Substitutions in a minibinder against a RimI-like acetylase

Target, a ribosomal protein S18 acetylase RimI-like enzyme from Bacteroidota (possibly a single domain): MDIRKATPADLPQIKILYSLLFEQLANYEPDYLQPALQDEAFLQQVVAAADNFVAFIYTIDGEAKGFAIAKLEESPPYNCFVPLKCMYLMDIVVDQNMRGKGIGKALIDRIKQWAKEQEADYLELSVLAKNTLAEALYLREGFETFSKSMRMKIK

Starting binder, 68 residues: MSEELKKWLAREGQSFRNHPKLLKLFLDFKEELEEIDKIEDEEKKDRDMKRAHIQYEIEKRQNMGPAQ

Folding the sequences together gives this model.
Amino acid sequence: MDIRKATPADLPQIKILYSLLFEQLANYEPDYLQPALQDEAFLQQVVAAADNFVAFIYTIDGEAKGFAIAKLEESPPYNCFVPLKCMYLMDIVVDQNMRGKGIGKALIDRIKQWAKEQEADYLELSVLAKNTLAEALYLREGFETFSKSMRMKIK
Amino acid sequence: MSEELKKWLAREGQSFRNHPKLLKLFLDFKEELEEIDKIEDEEKKDRDMKRAHIQYEIEKRQNMGPAQ
């Protein structure tokens, strides 16, 4: 088991895992989401750790089994925002054949450790309502629901 | 608009320059702020600035995920 920061050499495997993420999301919300590929320039930016991005990769024998991407952000400098630092967990994916083995928790723990090192005030994410297993994991890990996004079909 | 806000906007654009959906959202937001900044009524300007910032943050989060 090996969790480390991703590097540019990891991009081919990260691209594969990212396409899996988009497929998983589309399976939860097929009316609104569809399979896709993440932009390579964006992934290059992230694995270079530019602009307060960070990526962690979970490997077993050199094979990527999951990754997580986060970004450190500061509140906009406008008076309606408390000035805080947020570690935003943008994406997390675990190879579907490796679920139930604690990989998701391990990636979250590494992001929590990174957030502490970066002196973030809080850690934030978004999860699809139908993804009840992921939501349960996040609740166990100390996250609380603080907002809901809702939609109504017209057609 | 303050120099601090201008610097924040520059960093935001730099952060998402390679993410087409977030970049479009950001550029639309920035254009809206530039128009709001022209408003002479200071009370209306302040109200509209708060609304635009809050709406941008909401829409940004809708496009920065979701996780697993």

The binder has three helices and a C-terminal tail. Helix 1 and the following turn meet target Phe42, Gln45, Asp51, Lys71 and Pro77. Helix 3 lies along the target loop bearing Pro76, Tyr78, Cys80 and Phe81, then reaches the target's acidic Glu73 and Glu124. The tail makes backbone hydrogen bonds with target Ile92 and Ser126.

Nothing here is measured in a laboratory: all structures and outcomes are computed. Each trial modifies the parent, the best design up to that point, and substitutions always refer to the binder.

Trial 1. What does p.Lys7Glu do in helix 1?

Prediction: The calculation favors it, and it joins the parent. Neither side chain keeps contact with the target. Binder Asp46 gains a hydrogen bond to target Asn79, but the contacts do not show how the charge reversal helps.

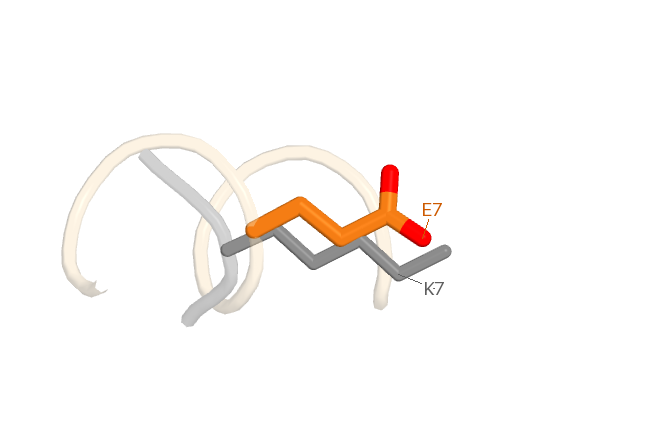
Close-up of p.Lys7Glu, with the old side chain gray and the new one orange; target residues, blue in close-ups, are too distant to appear here. The close-ups each come from a single predicted structure, whose polar contacts are dashed; the text goes by what most predictions agree on, which may be fewer bonds.

Trial 2. How does p.Met64Phe fare in the tail?

Prediction: It is disfavored, so Met64 stays. Phenylalanine keeps methionine's packing against target Tyr88 and Met90 and adds Glu73, while binder Pro66 loses target Ser126. A rigid ring may fit here less well than a flexible chain.

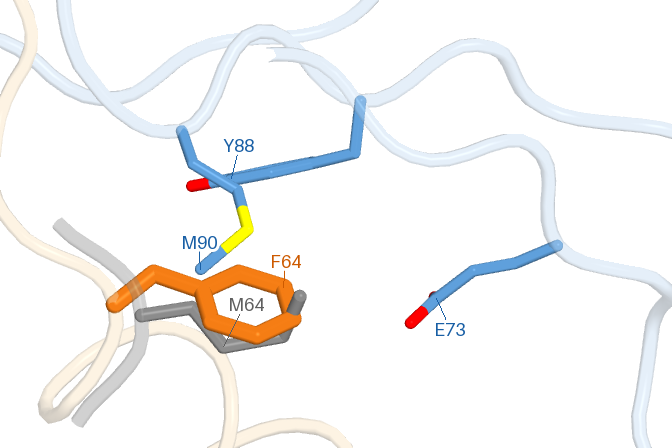
The p.Met64Phe substitution with target Glu73, Tyr88 and Met90.

Trial 3. What follows from p.Arg17Phe, in the turn after helix 1?

Prediction: It is expected to destabilize the complex greatly and is dropped. Arginine's salt bridge to target Asp51 disappears, and phenylalanine finds no lasting partner. The cost could come from placing a large hydrophobic ring in the turn, so it does not establish that the bridge matters.

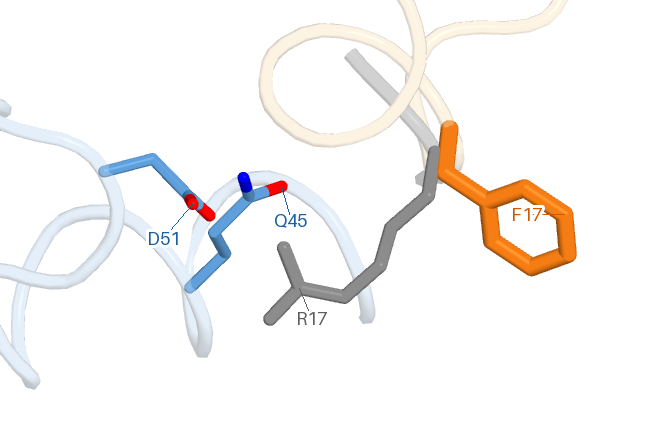
The p.Arg17Phe substitution with target Gln45 and Asp51.

Trial 4. What is the effect of p.Glu57Met + p.Pro66Phe, in helix 3 and the tail?

Prediction: The pair is computed to stabilize the complex and is carried forward. Binder Met57 rests on target Pro76 and Phe81 as glutamate did, but brings no charge to that nonpolar surface. Binder Phe66 retains proline's contacts with target Leu25, Ser126, Val127 and Leu128, and its backbone now hydrogen-bonds to target Met90 and Asp91. Unlike proline, it has a backbone NH to donate. Binder Ala67 also settles against target Leu125 and Tyr138. Either substitution, or both, could supply the gain.

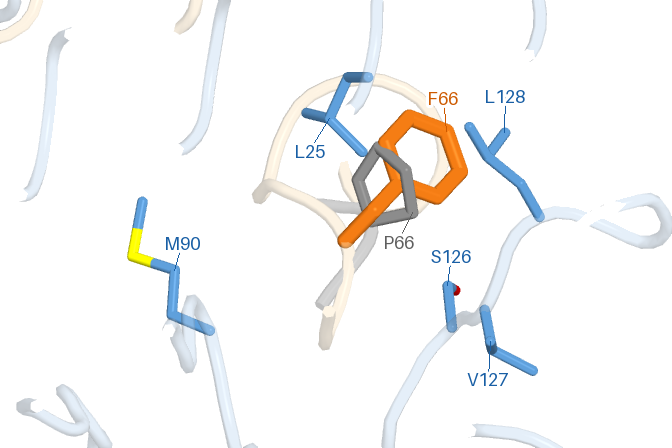
The p.Pro66Phe substitution with target Leu25, Met90, Ser126, Val127 and Leu128.

Trial 5. How does p.Met49Phe + p.Phe66Pro, also in helix 3 and the tail, compare?

Prediction: The calculation strongly disfavors it, and the parent stands. Binder Phe49 meets target Tyr78 as methionine did, but binder Asp46 loses its hydrogen bonds to that loop. The restored proline only grazes the target and lacks the backbone bonds to Met90 and Asp91. Either region could account for the loss.

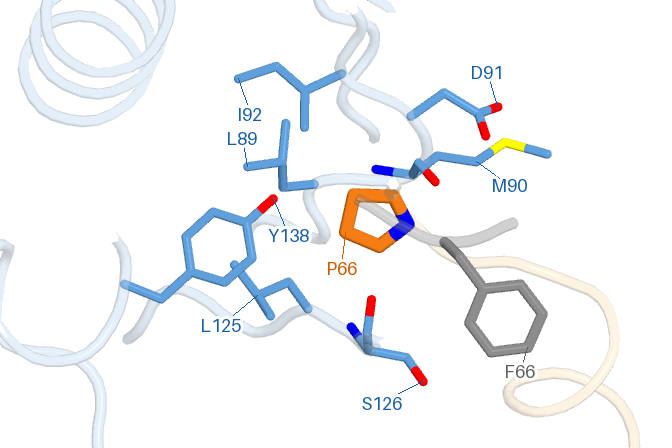
The p.Phe66Pro substitution with target Met90, Asp91, Ser126 and their neighbors.

Trial 6. Back in the turn, what does p.Arg17Ser do?

Prediction: The calculation is essentially indifferent, and Arg17 stays. Serine also gives up the salt bridge to target Asp51, with nothing in its place. The bridge therefore seems dispensable, which points to phenylalanine itself as the problem in trial 3.

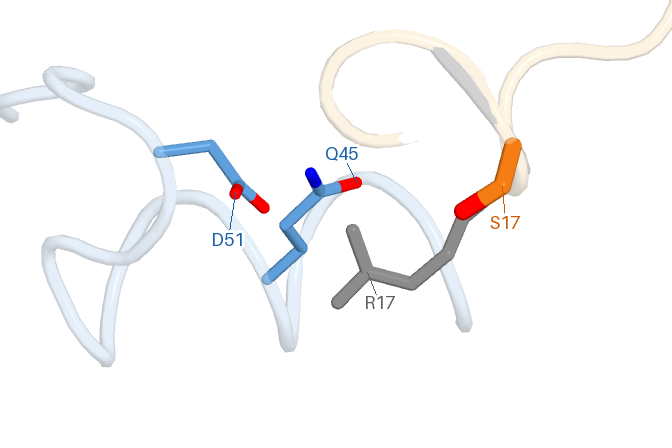
The p.Arg17Ser substitution with target Gln45 and Asp51.

Trial 7. What comes of p.Met57Trp + p.Met64Tyr, in helix 3 and the tail?

Prediction: This pair is disfavored and set aside. The rings keep the methionines' contacts, with Trp57 also reaching target Phe146 and Tyr64 hydrogen-bonding to target Glu73. However, binder His53 loses target Phe81, and binder Phe66 loses its backbone bond to target Met90. Extra bulk may buy new contacts by displacing useful ones.

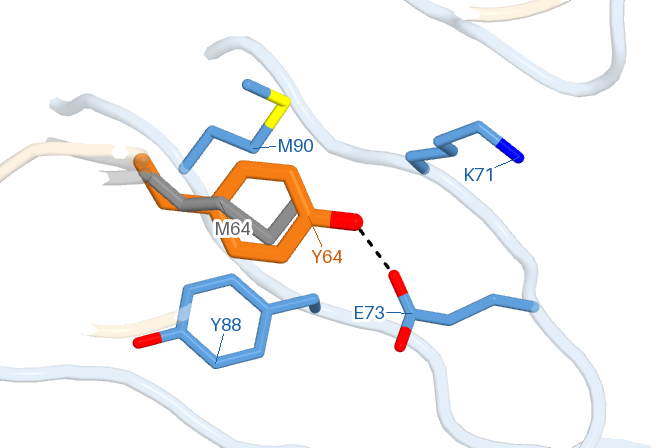
The p.Met64Tyr substitution with target Lys71, Glu73, Tyr88 and Met90.

Trial 8. How does the complex respond to p.Ser15Asn + p.Gln68Pro, in helix 1 and at the C terminus?

Prediction: A large destabilization is computed, and neither is kept. Binder Asn15 touches target Lys71 without serine's hydrogen bond. Binder Pro68 loses glutamine's bond to target Gln24 and its backbone bond to target Ile92, as might be expected without an NH. The backbone bonds of binder Phe66 go too, suggesting a wider disturbance of the tail, though the two substitutions cannot be separated.

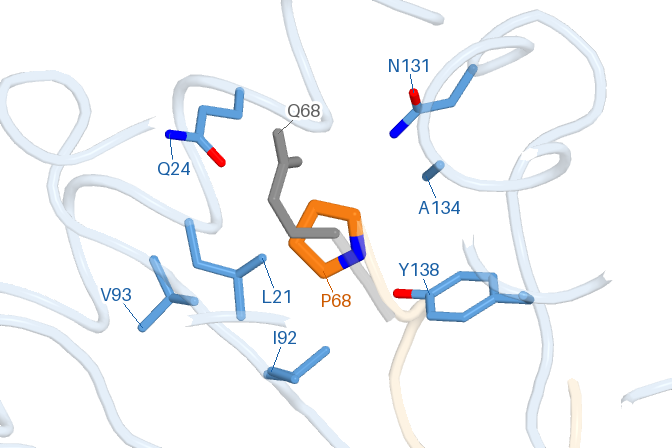
The p.Gln68Pro substitution with target Leu21, Gln24, Ile92, Tyr138 and their neighbors.

Trial 9. What about p.Asp46Asn + p.Phe66Pro, in helix 3 and the tail?

Prediction: The calculation disfavors it, leaving the parent unchanged. Where aspartate hydrogen-bonds to target Tyr78 and Asn79, neutral asparagine merely brushes Tyr78. Proline again lacks the backbone bonds to target Met90 and Asp91, and binder Ala67 leaves target Leu125 and Tyr138. Both changes plausibly contribute.

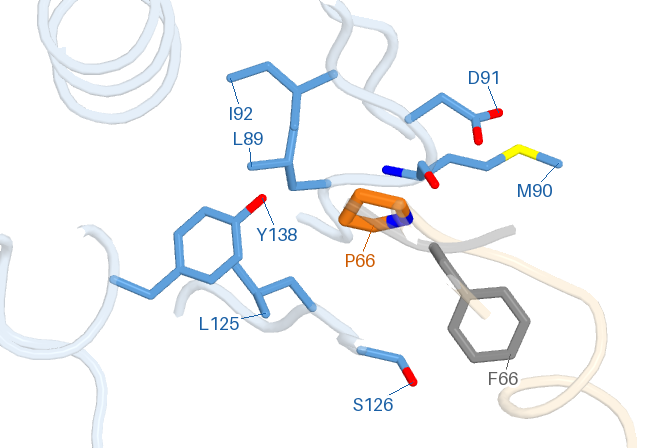
The p.Phe66Pro substitution among target residues including Met90, Asp91, Leu125 and Tyr138.

Trial 10. Within helix 3, what does p.Met57Leu + p.Arg61Thr do?

Prediction: It is heavily disfavored and discarded. Leucine preserves the packing against target Pro76 and Phe81. Threonine still touches target Tyr88 but cannot replace arginine's salt bridges to target Glu73 and Glu124. That lost charge pairing is a likely cause, although binder Asp46 also loses its hydrogen bonds and neither substitution is tested alone.

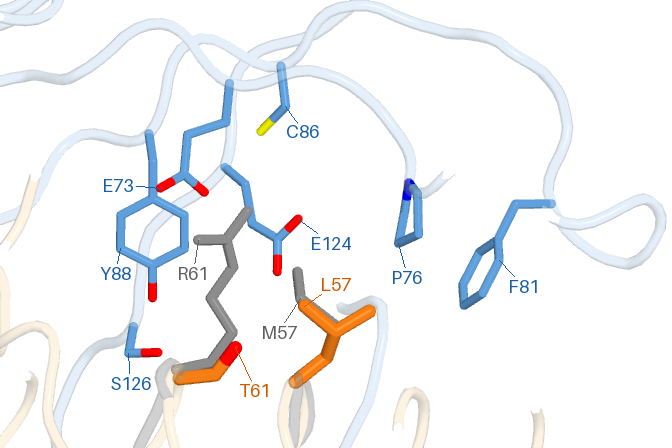
The p.Met57Leu + p.Arg61Thr substitutions with target residues including Glu73, Pro76, Phe81, Tyr88 and Glu124.

Trial 11. What happens with p.Leu22Ala + p.Asp46Pro, in helices 2 and 3?

Prediction: The modelled complex is much less stable, so the parent remains. Binder position 22 has no persistent target contact before or after. Proline forfeits aspartate's hydrogen bonds to target Tyr78 and Asn79, and binder Ile54 leaves target Cys80. Proline may distort helix 3, while alanine could weaken the binder's own packing.

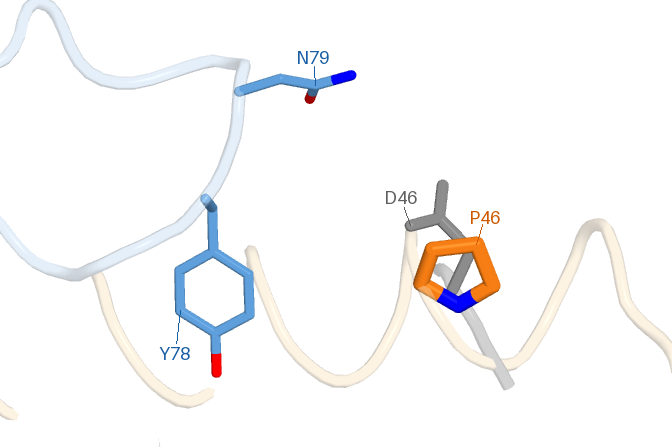
The p.Asp46Pro substitution with target Tyr78 and Asn79.

Trial 12. How does p.Ile54Asn + p.Phe66Trp fare in helix 3 and the tail?

Prediction: The calculation disfavors it by a wide margin, and it is dropped. Polar asparagine gives up isoleucine's contact with target Cys80. Tryptophan keeps phenylalanine's packing partners and reaches target Leu33, yet loses the backbone bonds to target Met90 and Asp91. The larger ring may shift the tail, though its share of the loss is unknown.

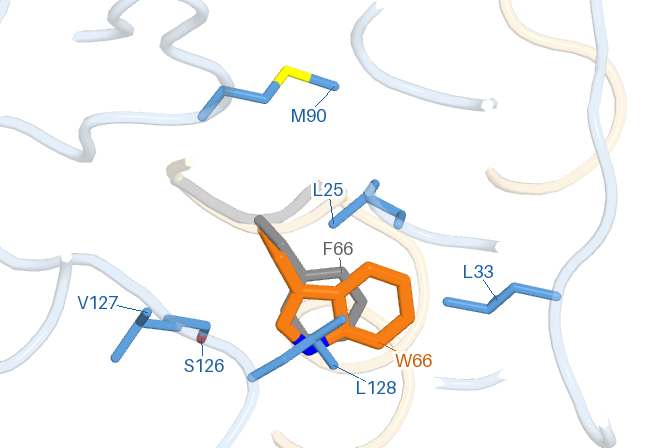
The p.Phe66Trp substitution with target Leu25, Leu33, Met90, Ser126, Val127 and Leu128.

Trial 13. What results from p.Arg61Val + p.Ala67Asp, in the same two segments?

Prediction: Strong destabilization is expected, and both are left behind. Valine touches target Tyr88 and Glu124 but cannot form arginine's salt bridges. Aspartate loses alanine's packing against target Leu125 and Tyr138, along with the backbone bond to target Ser126. The pair seems to remove charge where it is welcome and add charge where it is hard to bury.

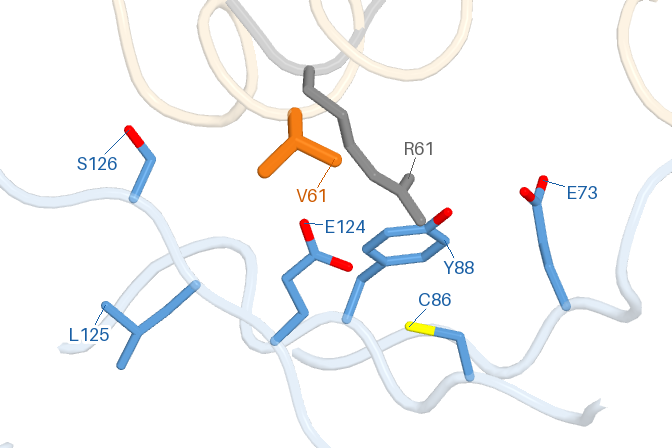
The p.Arg61Val substitution with target Glu73, Tyr88, Glu124 and their neighbors.

Trial 14. What is the effect of p.Trp8Val + p.Ala67Val, in helix 1 and the tail?

Prediction: It is disfavored, and the parent holds. Binder Val8 keeps target Pro77 but loses tryptophan's contact with Pro76 and its hydrogen bond to the Glu74 backbone. Binder Val67 retains alanine's contacts and adds target Leu89, Asp91 and Val127. Losing the indole may outweigh that packing, or valine may crowd the tail.

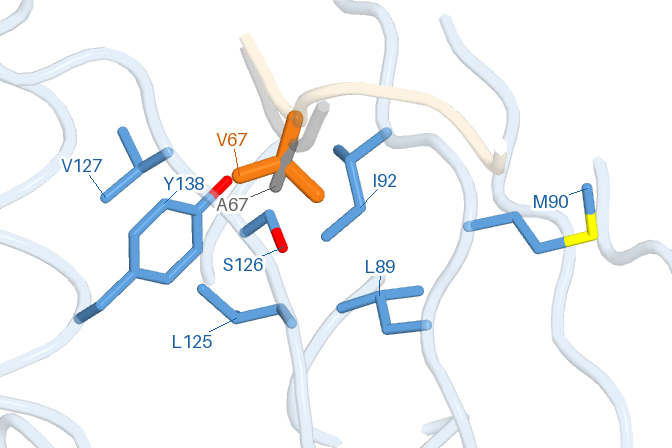
The p.Ala67Val substitution among target residues including Leu89, Leu125, Ser126, Val127 and Tyr138.

Trial 15. What follows from p.Gln14Lys + p.His53Leu, in helices 1 and 3?

Prediction: The calculation favors the pair, and both enter the parent. Glutamine only skims target Gln45 and Asp51, whereas lysine forms a salt bridge with Asp51. Leucine keeps histidine's partners, target Tyr78 and Phe81, and binder Ile54 now reaches Phe81 too. Charge pairing, a more hydrophobic surface against those rings, or both may explain the gain.

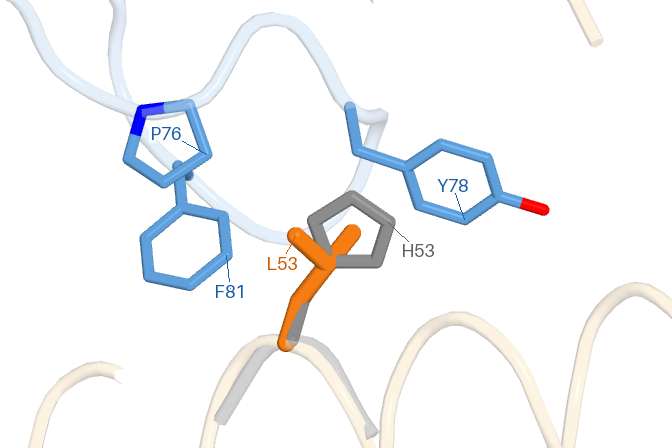
The p.His53Leu substitution with target Pro76, Tyr78 and Phe81.

Trial 16. How does p.Asp46Glu + p.Met57Asn fare in helix 3?

Prediction: It is computed to destabilize the complex and is not adopted. Glutamate keeps the hydrogen bond to target Asn79 but loses Tyr78, perhaps because it is too long. Short, polar asparagine abandons methionine's packing against target Pro76 and Phe81. Either loss could matter.

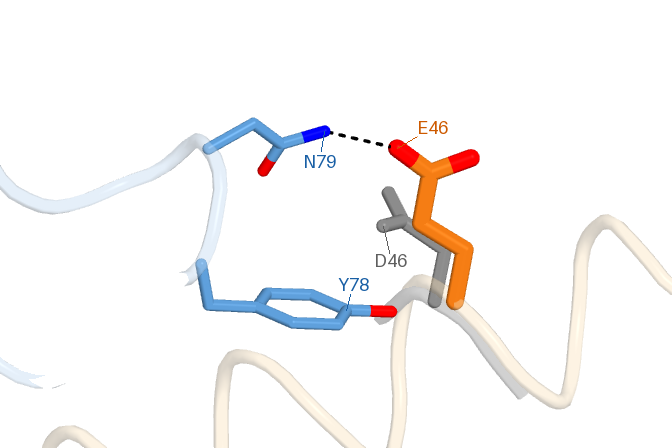
The p.Asp46Glu substitution with target Tyr78 and Asn79.

Trial 17. What does p.Leu5Trp do in helix 1?

Prediction: The calculation disfavors it, so Leu5 stays. Tryptophan touches target Pro77 just as leucine does, while binder Asp46 stops packing against target Tyr78. The added bulk finds no new partner and may unsettle the fit along that loop.

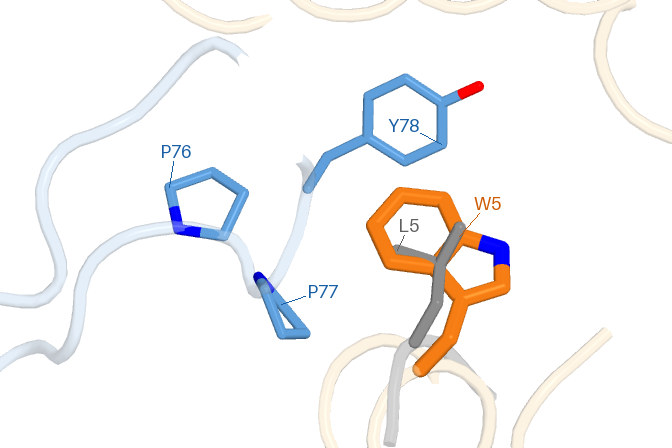
The p.Leu5Trp substitution with target Pro76, Pro77 and Tyr78.

The best design overall carries p.Lys7Glu + p.Gln14Lys + p.His53Leu + p.Glu57Met + p.Pro66Phe. The calculation strongly favors it over the start and models its interface with confidence.

Final binder: MSEELKEWLAREGKSFRNHPKLLKLFLDFKEELEEIDKIEDEEKKDRDMKRALIQYMIEKRQNMGFAQ

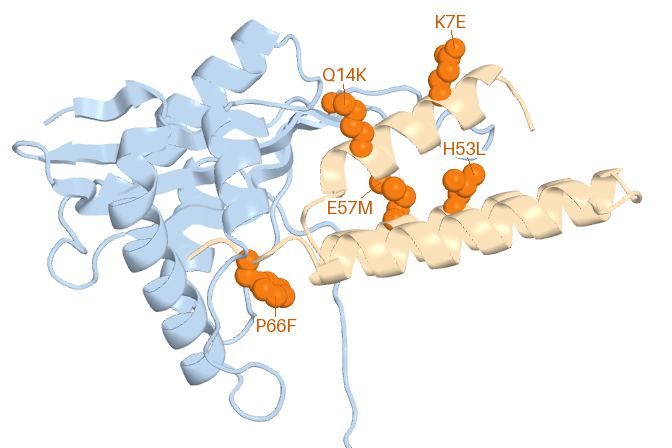
The whole final complex, with the target pale blue, the binder pale orange and side chains that differ from the start as orange spheres.

Along the target loop from Pro76 to Phe81, the predictions favor a binder face of medium-sized hydrophobic residues: Met49, Leu53, Ile54 and Met57. These are flanked by binder Trp8, against the target's prolines, and the short, hydrogen-bonding acid of binder Asp46. Positive side chains appear to suit the target's acids, with binder Arg61 at Glu73 and Glu124 and binder Lys14 at Asp51, although the bridge from binder Arg17 seems optional. The favored tail hydrogen-bonds through its backbone to target Met90, Asp91, Ile92 and Ser126, and carries flexible Met64, aromatic Phe66, small Ala67 and polar Gln68.

Single substitutions in the binder argue against tryptophan at position 5 and phenylalanine at 17 or 64. Less certainly, because the evidence comes from pairs, the predictions favor avoiding proline at 46, 66 or 68, tryptophan at 57 or 66, asparagine at 54 or 57, an acid at 67 and loss of the positive charge at 61.